User: How can a small helical protein grip a surface where greasy and aromatic patches are interspersed with hydroxyl groups and charges of both signs? That is the problem at this site on a DNA-binding transcriptional regulator of the MarR family.

The target is: MSDQTSNPPALDDQLCYALYSASMAIQRVYKPLLDDLGLTYPQYLVLNVLWAEDGQTVGAIAEKLALESSTLTPLLKRLEVAGLVKRTRNPQNERQVVVSLTDAGTAIRSKAGCLGNALLGASLQSPNDLSGLNSDVRRLRDAIYSQLGGWTTPA

The starting minibinder, 86 residues long, is: SADAEDDAEEAAESEAALENLTDEQLFQRLQRRLERFFREFADGNATRRALKRAILLMNFLLLQFPEDPRAQDLFFRLMAYLAALQ

The predicted pose of the binder on its target:
């Protein structure tokens, strides 16, 4: 990166814009597949967290997704209405809401397996190239959040 | 883990307030929170907790409304404030 000039970087050197526009492109690849499943992308991300480890609090899910817990409430309501998750208040701590998969929410995981293949096909990248890019982007994100505070890296 | 406990308390307090909003109502509610952060930052009153919340709110807006020009405008405004911290 150029570090000695007072001018802002040219558009093609704007890392923030490159990452933003790449994310939009990836979401456009995913959108028809997610539409067929009846999911939005953030709903898919919530399910991804639960498929890895079921029965988590709203706060834990929010932490893993770098989202504010209050923004998960409408997502979770819609997933519950769709029959994919169940929300249960802890009777001993009414501030805790635990989210668990239904049978339908567990079963939809196999139907969502095509998203990775769609990205490989649309990007013309190898699995190793995408994995390396993902690692690099996550390292950048984690370094910035470590400096600013806001999102902690999942273990 | 203190941040996780704070988030859980806040989620419980706001659950009923956000649960039944339409997408447009939700967007406008979150936009007002971000606008408040921008004013607090301009006035020199923004806390680290407020900055954390602004980043997390913006993450949601971009995931839920990725092509909405209002969300894009808010994102680039937040980026400008973050650049000013450097």
């Amino acid at each position: 990166m150029s570090d000695q000039t007072s001018n802002p970087p040219a558009l093609d050197d704007q890392l923030c814009y490159a990452l933003y526009s790449a994310s939009m492109a990836i979401q456009r690849v995913y959108k028809p597949l997610l539409d067929d499943l009846g999911l939005t992308y953030p709903q898919y991300l919530v399910l991804n967290v639960l498929w890895a480890e079921d029965g988590q609090t709203v706060g834990a899910i929010a932490e893993k997704l770098a989202l504010e817990s209050s923004t998960l409430t409408p997502l979770l309501k819609r997933l519950e209405v769709a029959g994919l998750v169940k929300r249960t208040r802890n009777p001993q701590n009414e501030r805790q809401v635990v989210v668990s998969l239904t049978d339908a929410g567990t079963a939809i995981r196999s139907k969502a397996g095509c998203l990775g293949n769609a990205l490989l096909g649309a990007s013309l990248q190898s699995p190793n190239d995408l994995s390396g890019l993902n690692s690099d982007v996550r390292r950048l994100r984690d370094a910035i959040y470590s400096q600013l505070g806001g999102w902690t890296t999942p273990a | 883990s203190a941040d996780a406990e704070d988030d859980a308390e806040e989620a419980a307090e706001s659950e009923a307030a956000l649960e039944n909003l339409t997408d447009e109502q939700l967007f406008q509610r979150l936009q007002r929170r971000l606008e408040r952060f921008f004013r607090e930052f301009a006035d020199g009153n923004a806390t680290r907790r407020a900055l954390k919340r602004a980043i997390l709110l913006m993450n949601f807006l971009l995931l839920q409304f990725p092509e909405d020009p209002r969300a894009q405008d808010l994102f680039f405004r937040l980026m400008a404030y973050l650049a000013a911290l450097q």

Advisor: It has to cover the nonpolar patches while leaving the polar groups a partner or access to water. Every structure and outcome here is computed by a model that predicts structures, and none is measured. Each variant is built on and compared with the reference, meaning the best design so far, and all mutations are in the binder.

User: What does D68N do?

Advisor: Predicted affinity is about the same. Neither aspartate nor asparagine keeps a lasting contact with the target from this loop position, so the charge probably matters little. The starting design remains the reference.

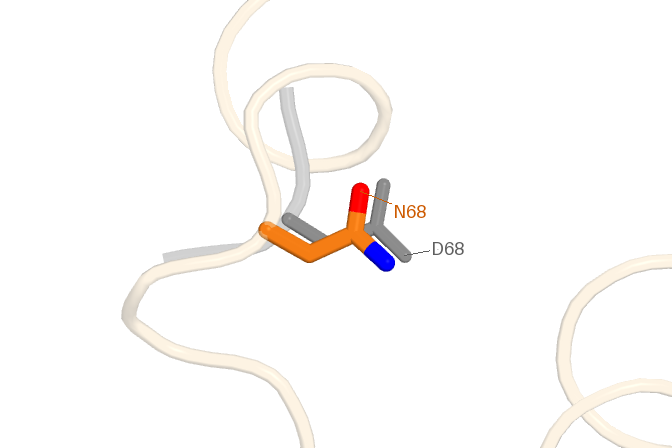
D68N, with the old side chain in gray and the new in orange; target residues, blue in close-ups, are too distant to appear here. These views use one predicted model apiece and draw its polar contacts as dashes; the description keeps to bonds found in a majority of the models.

User: And T22Y?

Advisor: This variant is less likely to bind, by the model, and is dropped. The loop threonine only grazes the target's R78. With tyrosine, the binder cannot be placed reliably, so crowding by the larger ring is just a possibility.

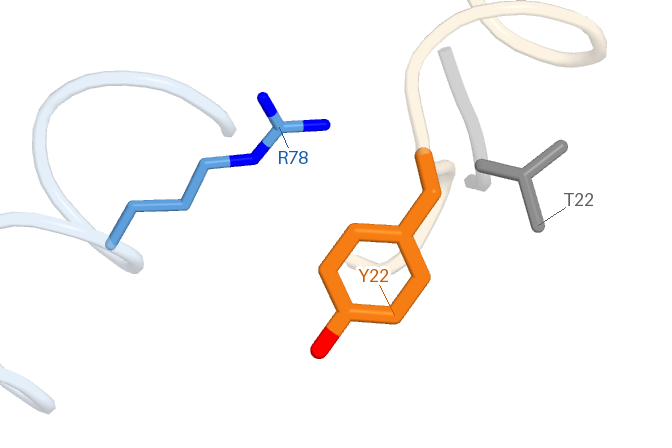
T22Y beside the target's R78.

User: How does L26M fare?

Advisor: Predicted affinity is much higher, and this variant becomes the reference. Both leucine and methionine rest on the target's P74 from helix 3, but the surroundings shift. The binder's R29 and Q64 gain hydrogen bonds to the target's S70 and T40, respectively, and its L18 moves from S70 to the target's T73. Meanwhile, the binder's N20 loses its bond to the target's K77. The flexible, unbranched methionine may let the helices settle more comfortably.

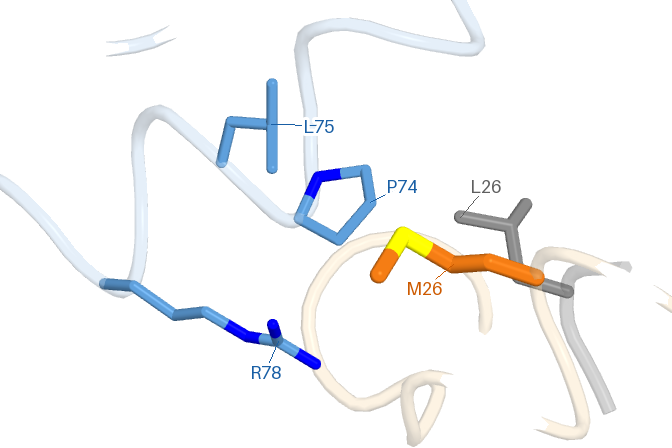
L26M with the target's P74, L75 and R78.

User: What about the same exchange at another position, L18M?

Advisor: It is inferior by the score, so leucine stays. On helix 2, leucine lies against the target's T73, whereas methionine meets its S70 and P74. The hydrogen bond from binder R29 to target S70 disappears, as does a salt bridge from binder E15 to target R89. Leucine's shape may position this helix more suitably.

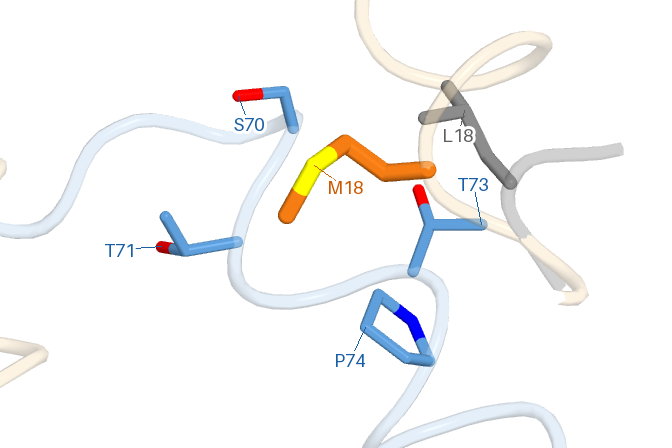
L18M among the target's S70, T71, T73 and P74.

User: What happens with L21I?

Advisor: The score hardly moves, and the reference stands. This loop residue hydrogen-bonds to the target's R78 through its backbone, which either side chain allows. Isoleucine adds a contact with the target's P74, without an evident benefit.

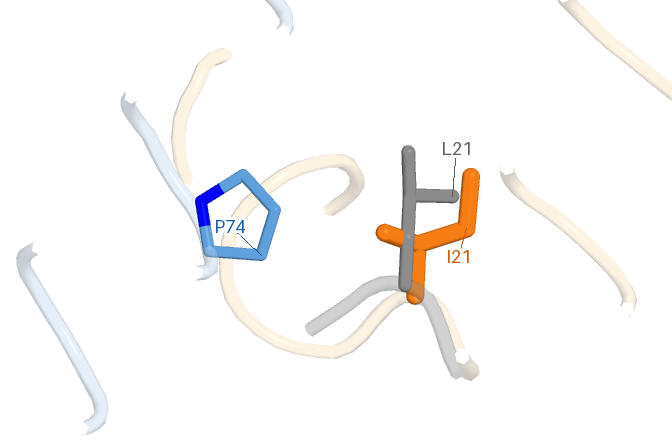
L21I next to the target's P74.

User: And R48V?

Advisor: By the model, binding is about as likely as before, and the mutation is not kept. The arginine on helix 4 only brushes the target's L148 and G149, and valine has no lasting contact. The position appears peripheral.

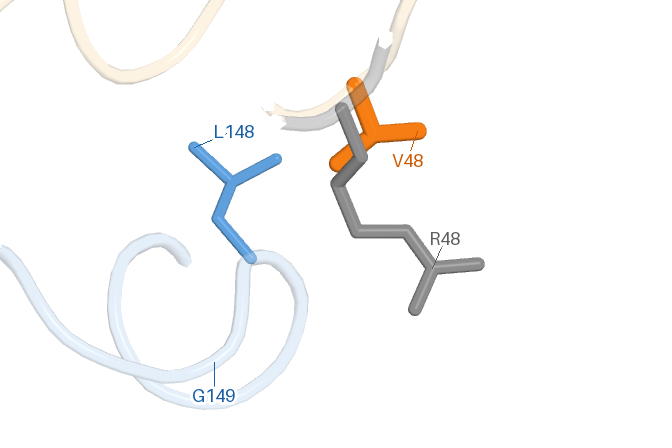
R48V with the target's L148 and G149.

User: What is the effect of D23Y?

Advisor: Predicted affinity is much lower, so aspartate stays. From helix 3, it forms a salt bridge with the target's R78. Tyrosine lies against that arginine and the target's T40, but offers no negative charge. The added packing seems a poor substitute for the ion pair, though contacts along binder helix 2 also change.

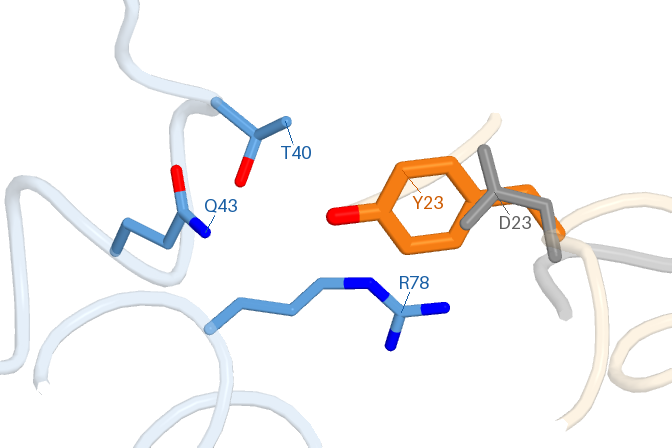
D23Y with the target's T40, Q43 and R78.

User: How do L18F and E67D do together?

Advisor: The pair is far inferior by the score, and neither is kept. Phenylalanine leaves the target's T73 for its S70, T71 and P74, and the binder's R29 again loses its hydrogen bond. In the loop, the shorter D67 preserves the salt bridge to the target's R28. That casts suspicion on position 18, but this variant cannot separate the two mutations.

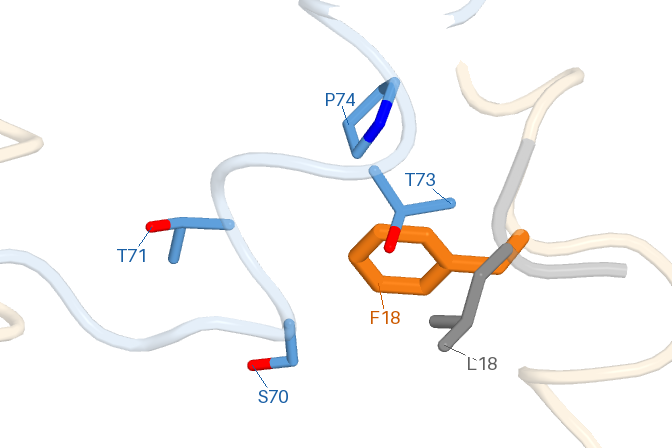
L18F with the target's S70, T71, T73 and P74.

User: What about L18Q with R48H?

Advisor: This variant is much less likely to bind, by the model, and is set aside. Glutamine gives up leucine's packing on the target's T73 and only skims its P74. Histidine loses arginine's faint contact with the target's L148 and G149. Since position 48 tolerates valine, the polar residue at 18 is the likelier cause, although histidine is not tested alone.

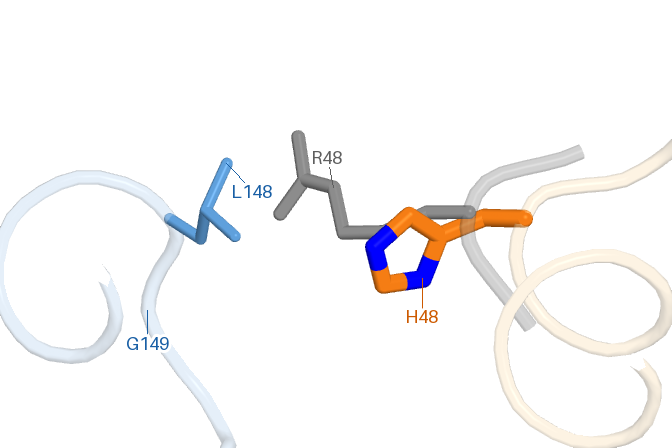
R48H with the target's L148 and G149.

User: And L18W by itself?

Advisor: Predicted affinity is lower, leaving the reference unchanged. Tryptophan sits on the target's S70 and T71 instead of T73, while the binder's R29 and L30 lose their contacts with those same two residues. As with methionine, being hydrophobic is apparently not enough, and the large ring may displace its neighbours.

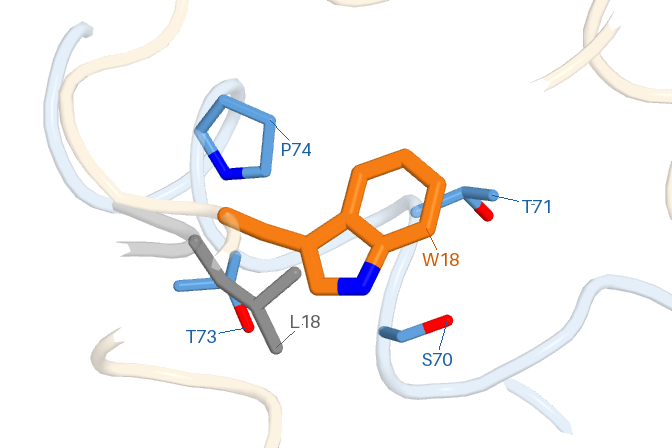
L18W among the target's S70, T71, T73 and P74.

User: What does E15F change?

Advisor: It comes out about level by the score and is not adopted. Glutamate on helix 2 forms salt bridges with the target's R87 and R89, while phenylalanine leans on its T73 and V97. The new packing may offset the lost charge pairs, or neither may contribute much.

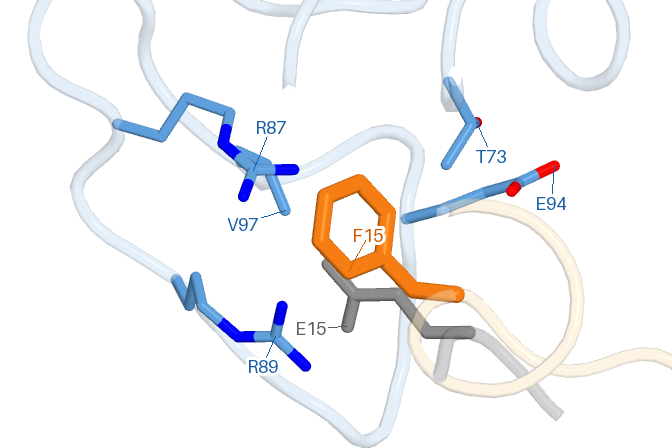
E15F with the target's T73, R87, R89, E94 and V97.

User: How about L18V combined with Q64K?

Advisor: By the model, binding is far less likely, and both are discarded. In the reference, the binder's L18 contacts the target's T73, while its Q64 on helix 4 hydrogen-bonds to the target's T40 and nestles against T40 and P42. The variant has no dependable bound arrangement, so its contacts cannot show which mutation is responsible.

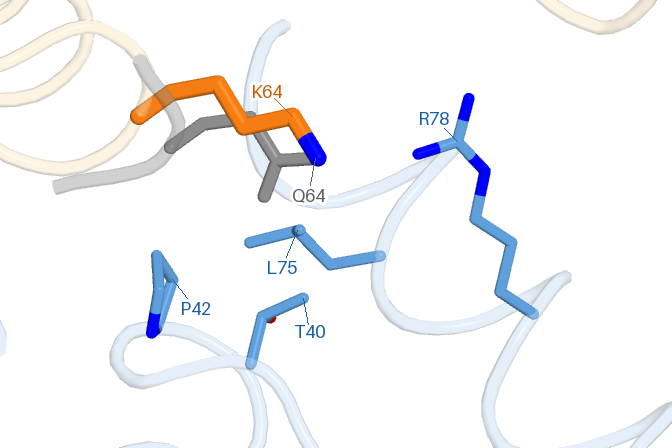
Q64K with the target's T40, P42, L75 and R78.

User: And I55M with L62V?

Advisor: Predicted affinity is essentially unchanged, and so is the reference. Both positions lie on helix 4. Methionine trades isoleucine's packing on the target's Y145 for a light touch on its W151. Position 62 only grazes the target, at Y20 and Q27 before and Q27 afterward. Neither seems to demand an exact shape.

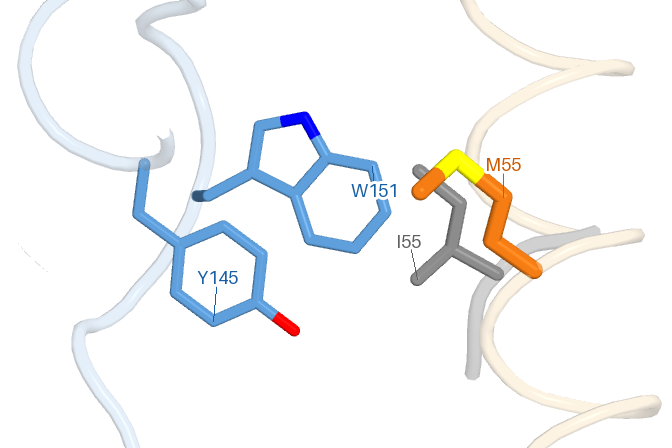
I55M with the target's Y145 and W151.

User: What does Q64N do alone?

Advisor: It is far inferior by the score, so glutamine stays. Asparagine keeps the amide but is one methylene shorter, and the model no longer places the binder with confidence. Glutamine's reach is plausibly needed to bond with the target's T40 while covering its P42, though no reliable structure confirms this.

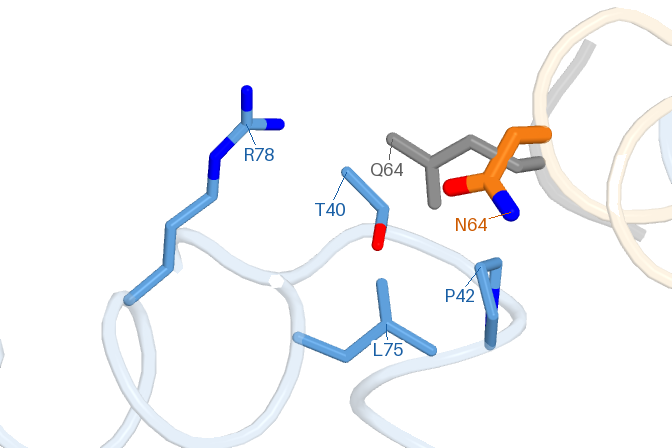
Q64N with the target's T40, P42, L75 and R78.

User: What happens with F60V and F75Y?

Advisor: Predicted affinity is lower, and neither carries forward. On helix 4, valine keeps phenylalanine's contact with the target's T71 but exchanges its L75 for L67. On helix 5, tyrosine stays on the target's Y20 and adds its C16. The binder's Q64 also loses its hold on the target's T40. Removing the ring at 60 may loosen the middle of the interface, but the two effects are not separated.

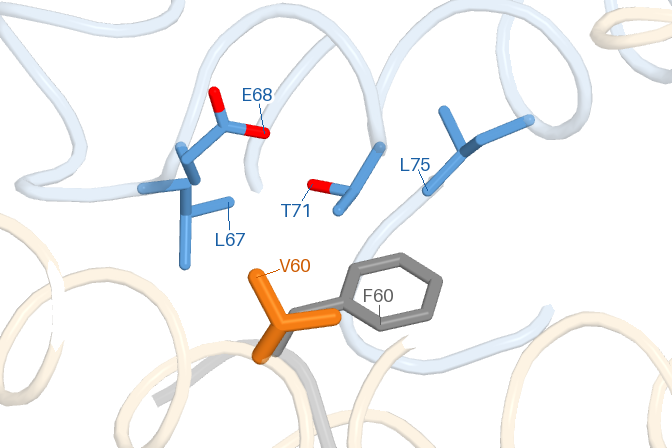
F60V with the target's L67, E68, T71 and L75.

User: And Q72F?

Advisor: The model finds it about equally likely to bind, so the reference holds. Glutamine on helix 5 scarcely reaches the target's Y20 and M24, whereas phenylalanine packs against its Y17 and Y20. A ring suits that aromatic patch, but the binder's L30, K52 and I55 lose contacts, which may cancel any gain.

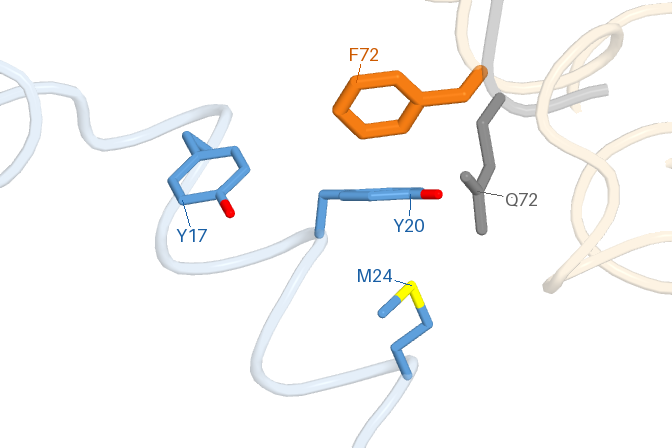
Q72F with the target's Y17, Y20 and M24.

User: How does R29W with I55V fare?

Advisor: Predicted affinity falls sharply, and the pair is dropped. Arginine on helix 3 donates a hydrogen bond to the target's S70, which tryptophan merely brushes. Valine contacts the target's W151 in place of Y145, and the binder's L18 slips off the target's T73. Position 55 accepts methionine in another pair, so losing arginine is the more plausible cause, though it is not isolated.

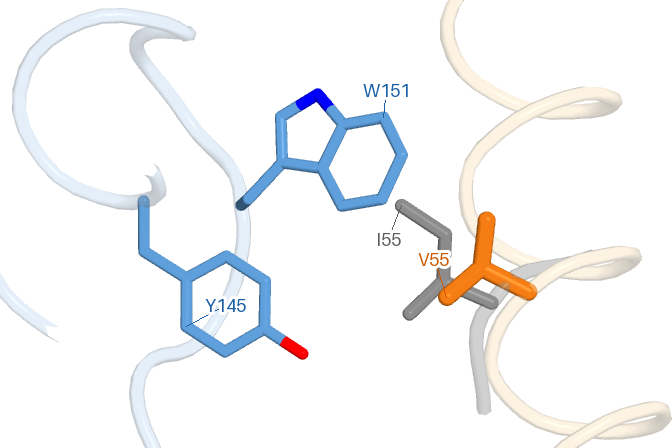
I55V with the target's Y145 and W151.

User: What about L57R with F60Y?

Advisor: This variant is superior by the score and becomes the reference. Both mutations are on helix 4. Leucine simply lies against the target's E68; arginine keeps that packing and adds a salt bridge, while the binder's R33 gives up its own bridge to that glutamate. Tyrosine retains a ring against the target's T71 and contacts its L67 instead of L75. Pairing the charge from position 57 makes chemical sense, but either mutation, or both, could supply the gain.

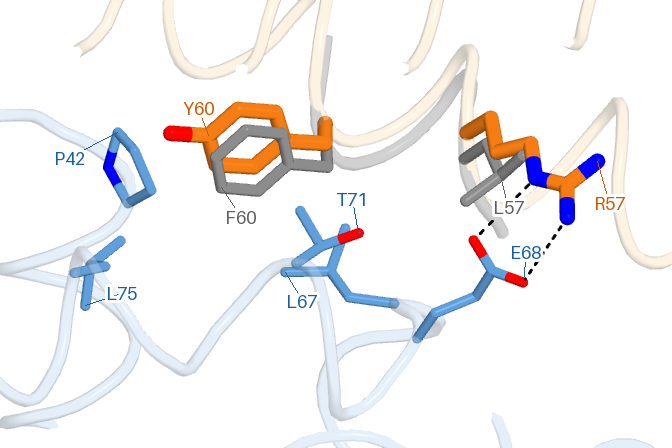
F60Y and L57R with the target's P42, L67, E68, T71 and L75.

User: Which design is best overall?

Advisor: The one carrying L26M, L57R and F60Y. Its predicted affinity is much higher than the starting design's, and its interface is modelled with confidence.

Its sequence is: SADAEDDAEEAAESEAALENLTDEQMFQRLQRRLERFFREFADGNATRRALKRAILRMNYLLLQFPEDPRAQDLFFRLMAYLAALQ

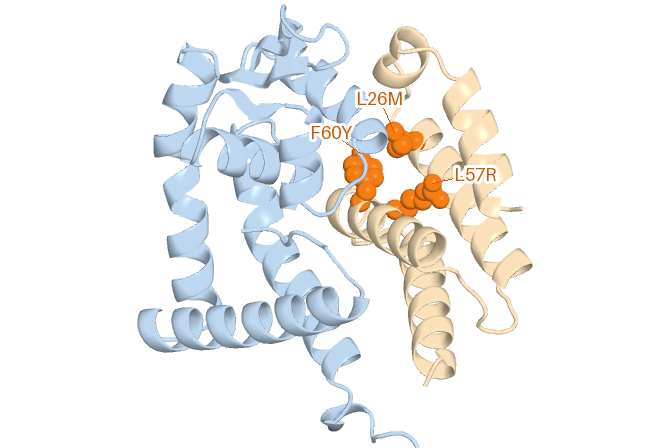
The whole final complex, with the target in pale blue, the binder in pale orange and the side chains that differ from the start as orange spheres.

User: So what does this target want from a binder?

Advisor: The predictions favor closely fitted nonpolar side chains along the target's helix from S70 to P74, with leucine at binder position 18 and methionine at 26. Around them, they favor well-matched polar groups on the binder: aspartate at 23 for the target's R78, glutamine at 64 for its T40, and probably arginine at 29 for its S70. Arginine at 57, facing the target's E68, and tyrosine at 60, on its L67 and T71, are favored as a pair.

The modelled interface also uses the binder's L56 and L63 around the target's L67, and the binder's F75, F76 and M79 over the target's C16, Y17 and Y20, although no variant isolates their contributions.

The predictions argue against methionine or tryptophan at binder position 18, tyrosine at 22 or 23, and a shorter amide at 64. Binder positions 15, 21, 48, 68 and 72 each tolerate a substitution, but extra packing at 15, 21 or 72 brings no clear gain in predicted affinity. Shape, reach and charge appear to count for more here than added hydrophobic bulk.